Engineer: The target is a GTP binding protein from Scleractinia, possibly just one domain of it: MVLTDPVQKPRSCLGFWADVFLLFHTTSISKRFQATVYIGNVIQTAVIEEMNKDSLRTGQRAKVRFRFIKQPEYIRQGSRIFFREGHTKGVGQVLNVIIHNPDTDR

The starting design is a 69-residue minibinder: GYKGLSKAELKKIAAALLRRAFDLYDETKAAGLTSSEEQIAAAKKINKVVDEYDDVLDDIEALEAKQSV

Predicted starting complex, target first:
Amino acid sequence: MVLTDPVQKPRSCLGFWADVFLLFHTTSISKRFQATVYIGNVIQTAVIEEMNKDSLRTGQRAKVRFRFIKQPEYIRQGSRIFFREGHTKGVGQVLNVIIHNPDTDR
Amino acid sequence: GYKGLSKAELKKIAAALLRRAFDLYDETKAAGLTSSEEQIAAAKKINKVVDEYDDVLDDIEALEAKQSV
Repeated sequence: MVLTDPVQKPRSCLGFWADVFLLFHTTSISKRFQATVYIGNVIQTAVIEEMNKDSLRTGQRAKVRFRFIKQPEYIRQGSRIFFREGHTKGVGQVLNVIIHNPDTDR
Repeated sequence: GYKGLSKAELKKIAAALLRRAFDLYDETKAAGLTSSEEQIAAAKKINKVVDEYDDVLDDIEALEAKQSV
């Protein structure tokens, strides 16, 4: 349950791990899949860089590492995720963020 | 549908639809479904709500694009 976890302060990140549930895709998605990710008021394209499965089909869940492709964003652990690309749709929740330090993102 | 609604009204509807979708997502996680048939049925149930949300998002994004420069 989302409300059972402490809400973390937002952290600047390019990458984050999420638990995702694929709602619709005609075949399967895998690493390098790109979609628009909606997390609160953050809307940006992200790419799947890692999955704990080789591929993900409709009705399946996986742990997935997203990377924002344009700019770092401020997001919180536990945040709800919606993602879409064309007819492909999924929902999920941020498991943890990969901290982006501006001094090291050169 | 939602034709003729303001951006603010569409955002309220979108928030309600998304809340409903995530309530179903939480229920699906708690159920611990293991069969492909059950998993696909759960995905379809959530996807019906998310399809409506997706349509509302498209309307909001269209209004926001008209508001840019």

Where do they meet?

Analyst: Two binder helices lie across the target's strands, covering a hydrophobic patch of Phe21, Leu23, Phe82 and Val91. Around it are the target's positively charged Arg61, Arg80, Arg84 and Lys89. All structures and binding outcomes here are computed, and none is measured.

Engineer: I'll call the best design so far the parent sequence. In the binder's first helix, Leu18 grazes target Phe82 and Asp26 forms a salt bridge with target Arg80. Is Leu18→Val + Asp26→Asn likely to hurt the interaction?

Analyst: Yes, it is predicted to hurt. Val18 only brushes target Arg80, and Asn26 has no steady contact. Losing the charge pair is a plausible cause, though the two replacements aren't separated.

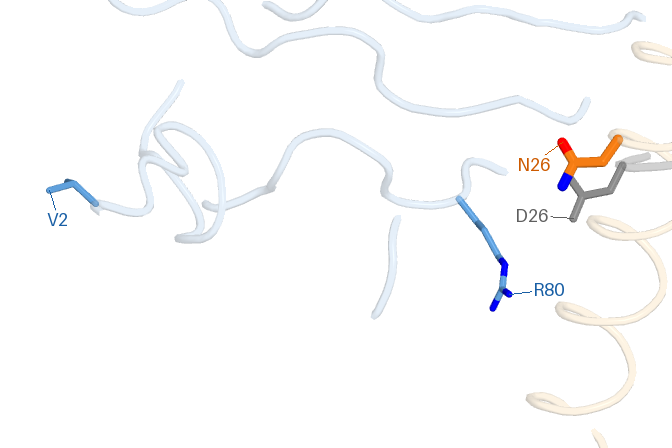
Asp26→Asn near target Val2 and Arg80, with the old side chain gray, the new one orange and target residues blue. Dashes in these pictures mark polar contacts in a single prediction; the text follows the consensus of the predictions, so the two can differ.

Engineer: Val50, in the second helix, packs against target Leu23, Phe82 and Lys89. Can the Val50→Ala variant out-bind the parent sequence?

Analyst: Yes, in the predictions it can, so it becomes the parent sequence. Ala50 keeps only the Lys89 contact, and binder Tyr25 loses its hydrogen bonds to target Asp19. The contacts don't explain the gain, though alanine generally suits a helix better than valine.

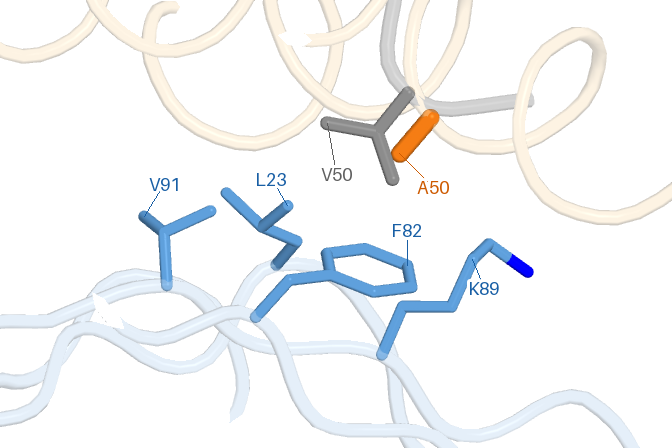
Val50→Ala beside target Leu23, Phe82, Lys89 and Val91.

Engineer: Further along, Leu57 rests on target Tyr38, Phe82 and Arg84. Does the Leu57→Trp variant bind less well?

Analyst: Yes, less well by prediction. Trp57 touches target Tyr38 and Ile43, leaving Phe82 and Arg84, and binder Asp54 loses a backbone hydrogen bond with that arginine. The large ring probably cannot settle where leucine does.

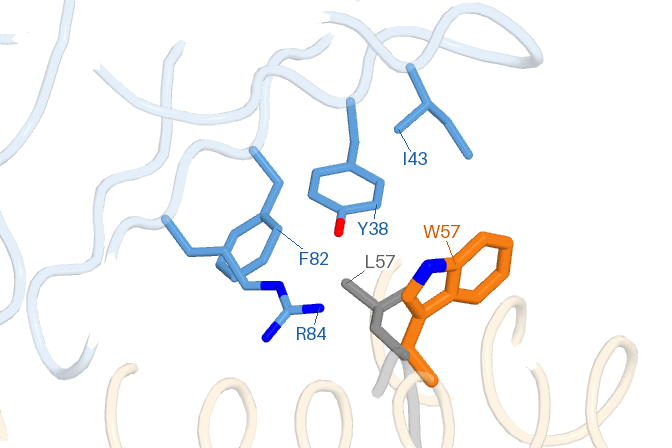
Leu57→Trp with target Tyr38, Ile43, Phe82 and Arg84.

Engineer: Lys29, in the first helix, lies against target Arg61, and Ala50 against target Lys89. Suppose Lys29→Asn + Ala50→Phe were present. Would this be a poorer binder?

Analyst: No, it is expected to be about as good, and the parent sequence stays. Asn29 hydrogen-bonds to Arg61, and Phe50 reaches target Leu23, Phe82, Lys89 and Val91. But binder Asp54, Leu57 and Asp58 each lose an interaction with target Arg84, so gains and losses may cancel.

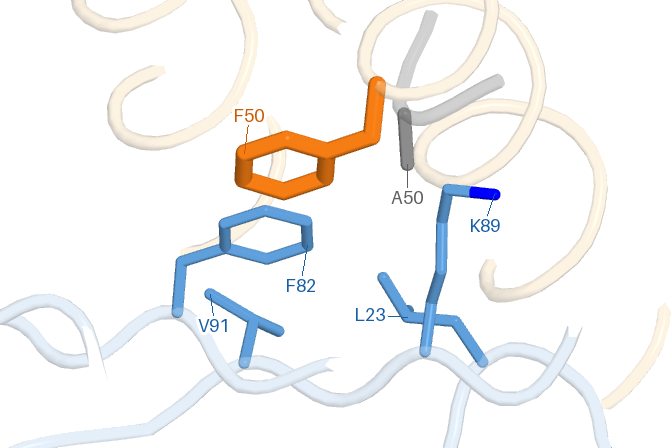
Ala50→Phe among target Leu23, Phe82, Lys89 and Val91.

Engineer: Tyr25, in the first helix, covers target Phe21, Val91 and Gly92. Ala43, in the second, meets target Phe21 and Leu23. Is Tyr25→Ala + Ala43→Tyr likely to weaken binding?

Analyst: Yes, the predicted loss is large, and the binder cannot be placed with confidence. Removing one ring may leave a hollow while adding the other may crowd the patch, but either could be responsible.

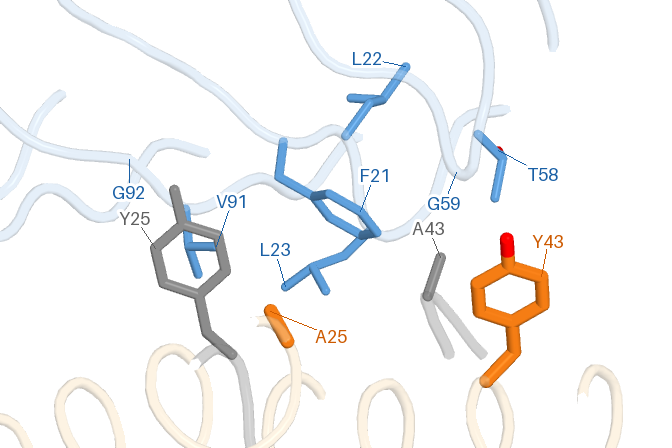
Tyr25→Ala + Ala43→Tyr with target Phe21, Leu23, Val91, Gly92 and their neighbours.

Engineer: Back to Ala50, against target Lys89. Can Ala50→Tyr alone beat the parent sequence?

Analyst: No, its computed binding falls far short. Tyr50 reaches target Leu23, Phe82 and Val91, but binder Tyr53 comes off Phe82 and binder Asp54 loses some of its hold on target Arg84. Since phenylalanine is tolerated, at least alongside Lys29→Asn, the trouble may be a hydroxyl on this greasy surface.

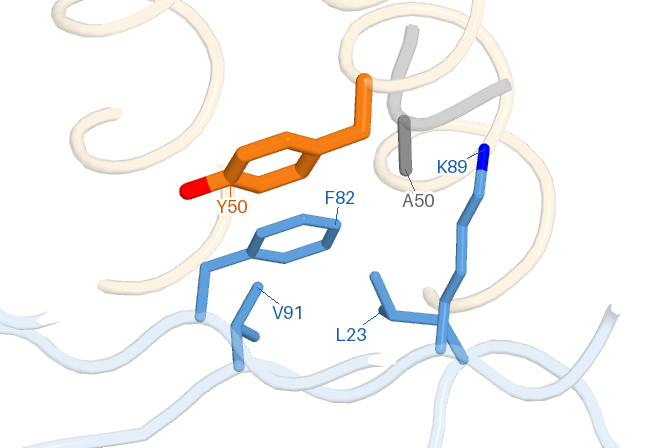
Ala50→Tyr facing target Leu23, Phe82, Lys89 and Val91.

Engineer: Ala21, in the first helix, has no steady contact, and Lys29 leans on target Arg61. Does the Ala21→Ile + Lys29→Ile variant bind less well?

Analyst: No, it is predicted to bind better, and both replacements carry forward. Ile21 reaches target Val91, while Ile29 packs on Arg61 without bringing a positive charge to it. Added hydrophobic contact, reduced repulsion or both could account for this.

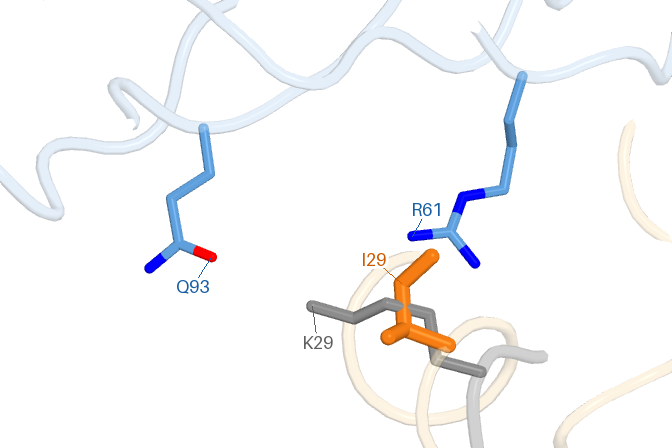
Lys29→Ile beside target Arg61 and Gln93.

Engineer: Tyr25 now touches target Phe21, Arg80, Val91 and Gly92, and Gln39, in the second helix, touches target Gly59. With Tyr25→Phe + Gln39→Glu, would the binder be poorer?

Analyst: Yes, poorer as modelled. Phe25 keeps all those contacts except Arg80, and Glu39 only skims target Phe21 and Gly59. An unpaired charge beside the hydrophobic patch could be costly, but this pair alone cannot show that.

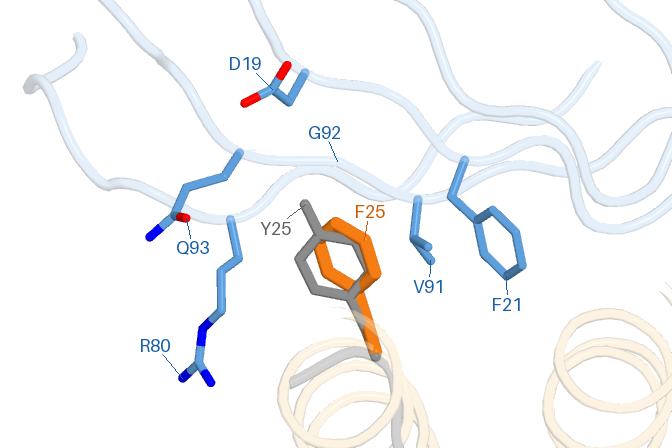
Tyr25→Phe with target Asp19, Phe21, Arg80, Val91, Gly92 and Gln93.

Engineer: Asp51, in the second helix, pairs with target Lys89, and Leu57 sits on target Tyr38 and Arg84. Is Asp51→Glu + Leu57→Phe likely to harm the interaction?

Analyst: Yes, predicted binding drops sharply and the binder lies differently. Glu51 has no steady partner, and Phe57 lands on target Phe21 and Val91. As with tryptophan, a ring at 57 may fit the original spot badly, though the lost salt bridge could also matter.

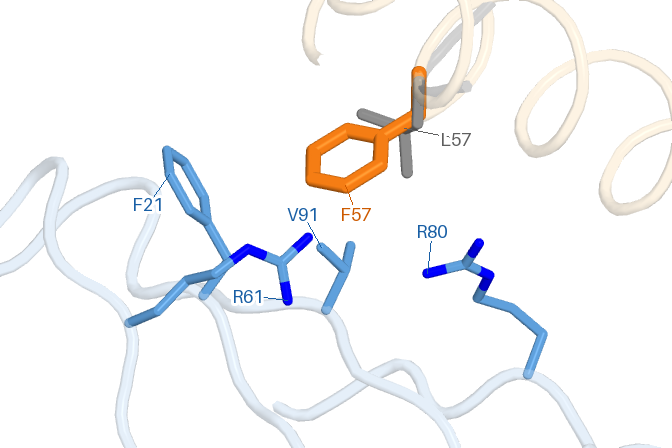
Leu57→Phe with target Phe21, Arg61, Arg80 and Val91, the parent binder overlaid on the variant's pose.

Engineer: Phe22, in the first helix, packs against target Arg80, Ile81, Phe82 and Val91, and Gln39 against target Gly59. Can Phe22→Glu + Gln39→Leu out-bind the parent sequence?

Analyst: No, the prediction is a tie, so neither is kept. Glu22 touches only Arg80, and binder Leu18 leaves target Phe82, while Leu39 finds target Phe21. That new packing may offset the loss, or binder Phe22 may matter less than its contacts suggest.

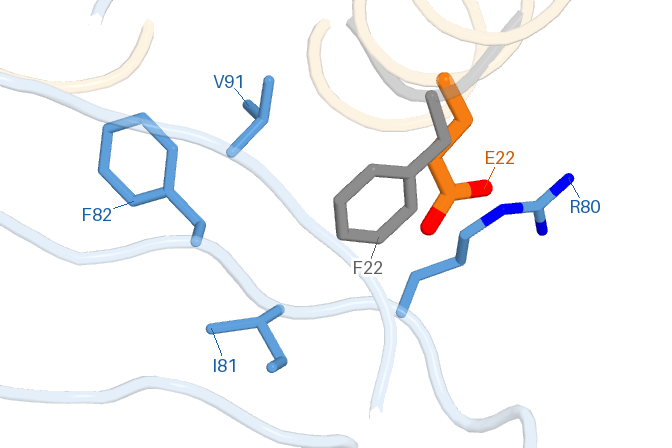
Phe22→Glu near target Arg80, Ile81, Phe82 and Val91.

Engineer: Thr28, in the first helix, touches target Phe21, and Asp58, in the second, forms a salt bridge with target Arg84. Does Thr28→Trp + Asp58→Lys bind less well?

Analyst: Yes, far less well in the predictions. Trp28 lies on target Phe21 and Arg61, and Lys58 makes no steady contact. Reversing the charge beside Arg84 probably turns attraction into repulsion, and the tryptophan's bulk may contribute.

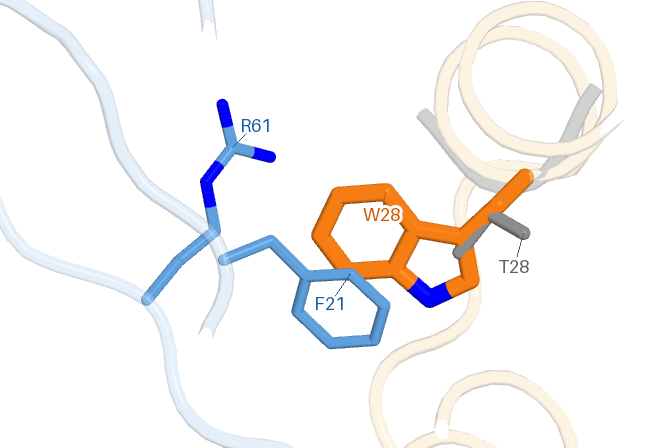
Thr28→Trp against target Phe21 and Arg61.

Engineer: Neither Ala16, in the first helix, nor Asp59, in the second, steadily touches the target. Suppose Ala16→Pro + Asp59→Glu were present. Would the binder be poorer?

Analyst: No, it is computed to be a better one, and this becomes the parent sequence. Neither new residue has a steady target contact, so the interface offers no explanation. Glutamate suits helices better than aspartate, but proline usually disrupts them, which makes this hard to generalize.

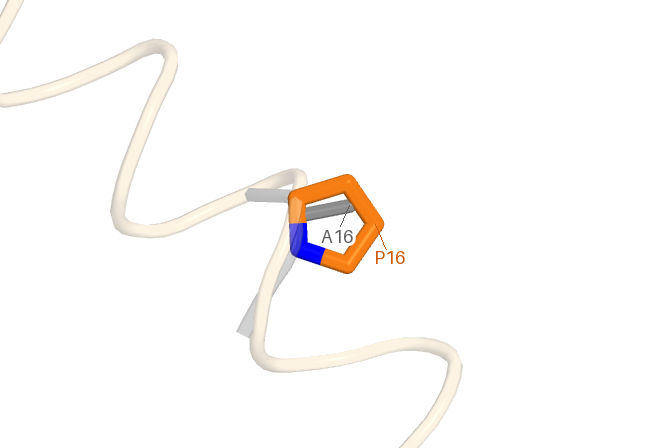
Ala16→Pro, with no target residue close enough to be drawn.

Engineer: Asp26 and Asp58 form salt bridges with target Arg80 and Arg84, respectively. Is Asp26→Asn + Asp58→Ile likely to hurt?

Analyst: Yes, weaker binding is predicted. Asn26 again has no steady partner, Ile58 hardly reaches Arg84, and binder Asp54 loses its backbone hydrogen bond there. Both arginines appear to favor acidic partners, though their shares aren't separated.

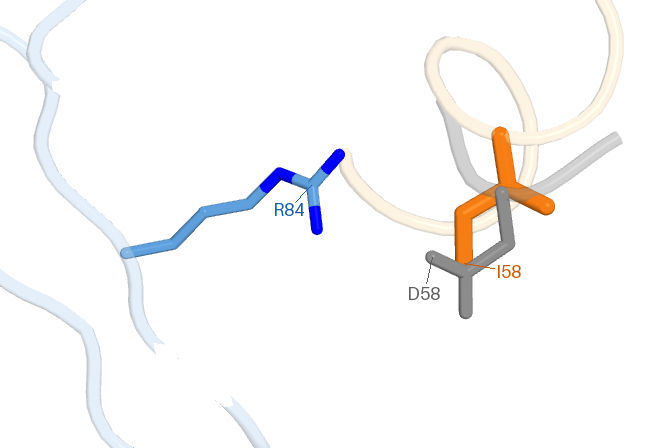
Asp58→Ile beside target Arg84.

Engineer: Ile29 packs on target Arg61, and Ala43 on target Phe21 and Leu23. Can Ile29→Lys + Ala43→Ile outdo the parent sequence?

Analyst: No, it is predicted to fall well short, in a different pose. Lys29 has no steady contact, and Ile43 moves to target Gly40 and Asn41. Earlier parents hold the usual pose with Lys29, so crowding at binder position 43 is the likelier cause of the shift.

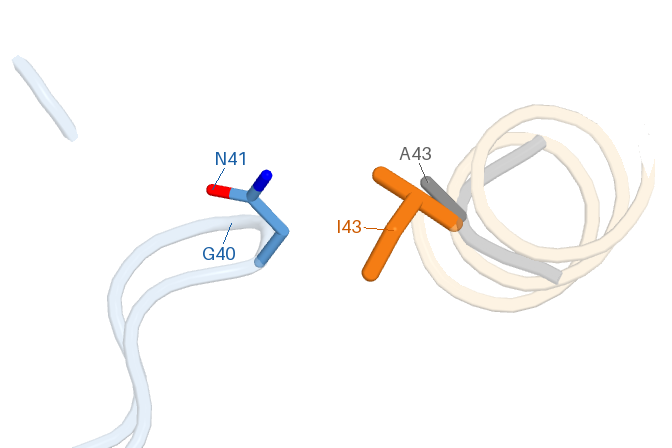
Ala43→Ile with target Gly40 and Asn41, the parent binder overlaid on the variant's pose.

Engineer: Tyr25 currently contacts target Phe21, Arg80, Val91, Gly92 and Gln93. Does Tyr25→Phe by itself bind less well?

Analyst: No, just as well by prediction, and tyrosine stays. Phe25 still covers Phe21, Val91 and Gly92, so the hydroxyl seems dispensable. That points to Gln39→Glu as the liability in the earlier pair, although the parent sequence has changed since.

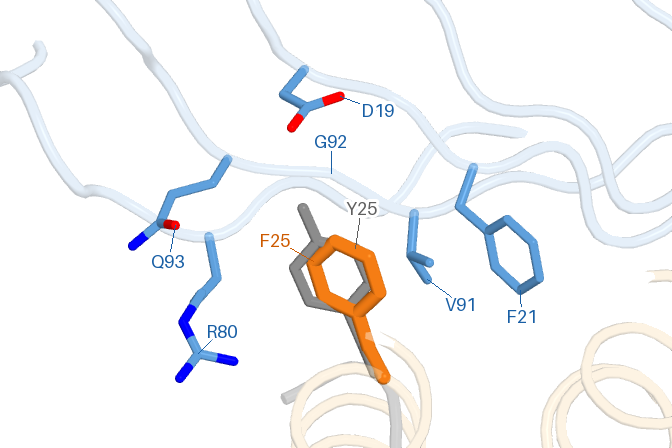
Tyr25→Phe among target Asp19, Phe21, Arg80, Val91, Gly92 and Gln93.

Engineer: In the second helix, Ile46 covers target Phe21 and Leu23, and Tyr53 rests on target Phe82. Would Ile46→Asn + Tyr53→Trp make a poorer binder?

Analyst: Yes, a poorer one is expected. Asn46 keeps only Leu23, while Trp53 holds Phe82 and adds target Tyr38. A polar amide on the hydrophobic patch plausibly costs more than the larger ring returns, but neither is seen alone.

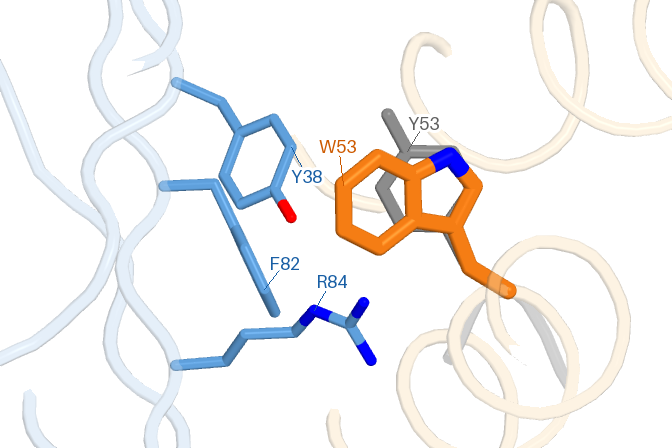
Tyr53→Trp near target Tyr38, Phe82 and Arg84.

Engineer: Leu57 packs on target Tyr38 and Arg84. Binder Glu61, one turn on, hydrogen-bonds to the first and forms a salt bridge with the second. Is Leu57→Tyr + Glu61→Arg likely to weaken the interaction?

Analyst: Yes, the predictions say it does. Tyr57 touches only target Tyr38, and the binder's new Arg61 puts a positive charge near target Arg84. Repulsion and lost packing probably both count.

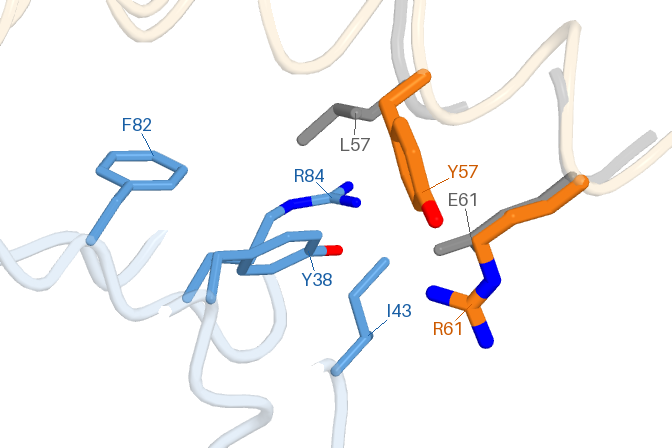
Leu57→Tyr + Glu61→Arg with target Tyr38, Ile43, Phe82 and Arg84.

Engineer: Leu18 packs on target Phe82. Can the Leu18→Met variant out-bind the parent sequence?

Analyst: No, it ties in computed binding, and leucine stays. Met18 has no steady contact. Binder Phe22 and Ala50 also leave target Phe82 while binder Leu57 picks it up, so the packing here seems able to rearrange at little cost.

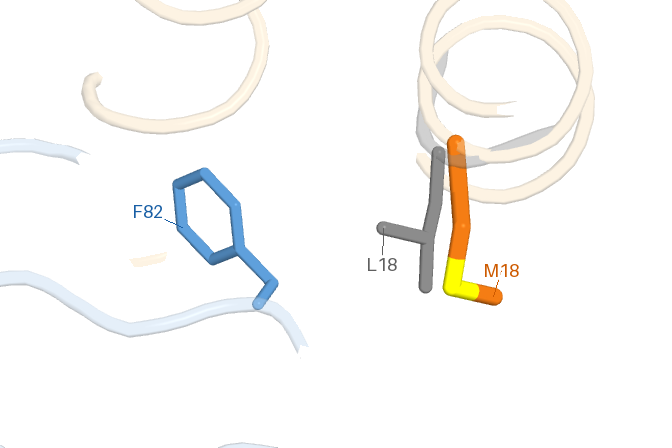
Leu18→Met near target Phe82.

Engineer: Tyr25 spans target Phe21, Arg80 and Val91 through Gln93, and Leu57 meets target Tyr38 and Arg84. Does Tyr25→Ile + Leu57→Lys bind less well?

Analyst: Yes, much less well as modelled, and the pose changes. Ile25 moves onto target Leu23, Phe82 and Val91. Lys57 touches target Ile43 and hydrogen-bonds to the backbone of target Asn41. Either losing the flat ring or bringing a positive charge toward target Arg84 could dislodge the binder.

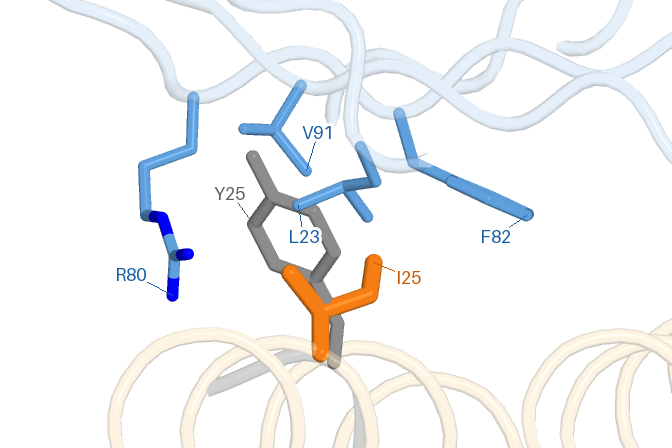
Tyr25→Ile with target Leu23, Arg80, Phe82 and Val91, the parent binder overlaid on the variant's pose.

Engineer: Which design comes out best overall?

Analyst: The one carrying Ala16→Pro + Ala21→Ile + Lys29→Ile + Val50→Ala + Asp59→Glu. It is predicted to bind far better than the start, with a confidently modelled interface: GYKGLSKAELKKIAAPLLRRIFDLYDETIAAGLTSSEEQIAAAKKINKVADEYDDVLDEIEALEAKQSV

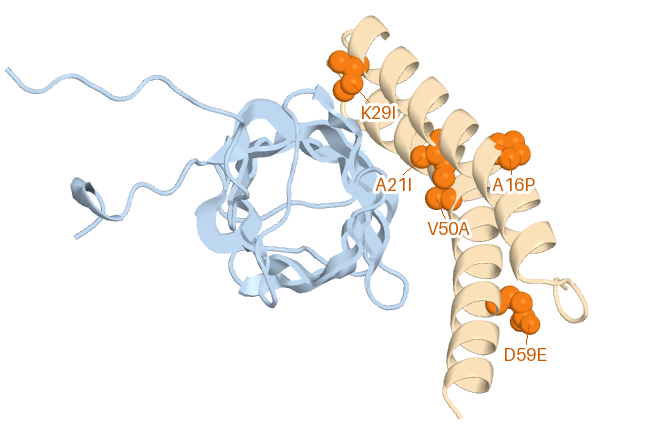
The final complex, with the target pale blue, the binder pale orange and side chains that differ from the start as orange spheres.

Engineer: So what does this target want from a binder?

Analyst: The predictions favor close hydrophobic packing bordered by acids. Over target Phe21, Leu23 and Val91, the binder does best with an aromatic ring at 25, a small residue at 43 and a hydrophobic one at 46. Near target Phe82, they favor binder Ala50, Tyr53 and Leu57, while binder positions 18 and 22 seem more forgiving. Isoleucines at binder positions 21 and 29 help as a pair.

Around the edge, they favor binder Asp26 for target Arg80, binder Asp51 for target Lys89, and binder Asp54, Asp58 and Glu61 for target Arg84. They disfavor removing those acids, positive charges near Arg84, bulk at binder position 43, tyrosine at 50, rings at 57 and probably glutamate at 39. Much of this rests on paired replacements, so the clearest single-position preferences are alanine at 50, leucine over tryptophan at 57, and either tyrosine or phenylalanine at 25.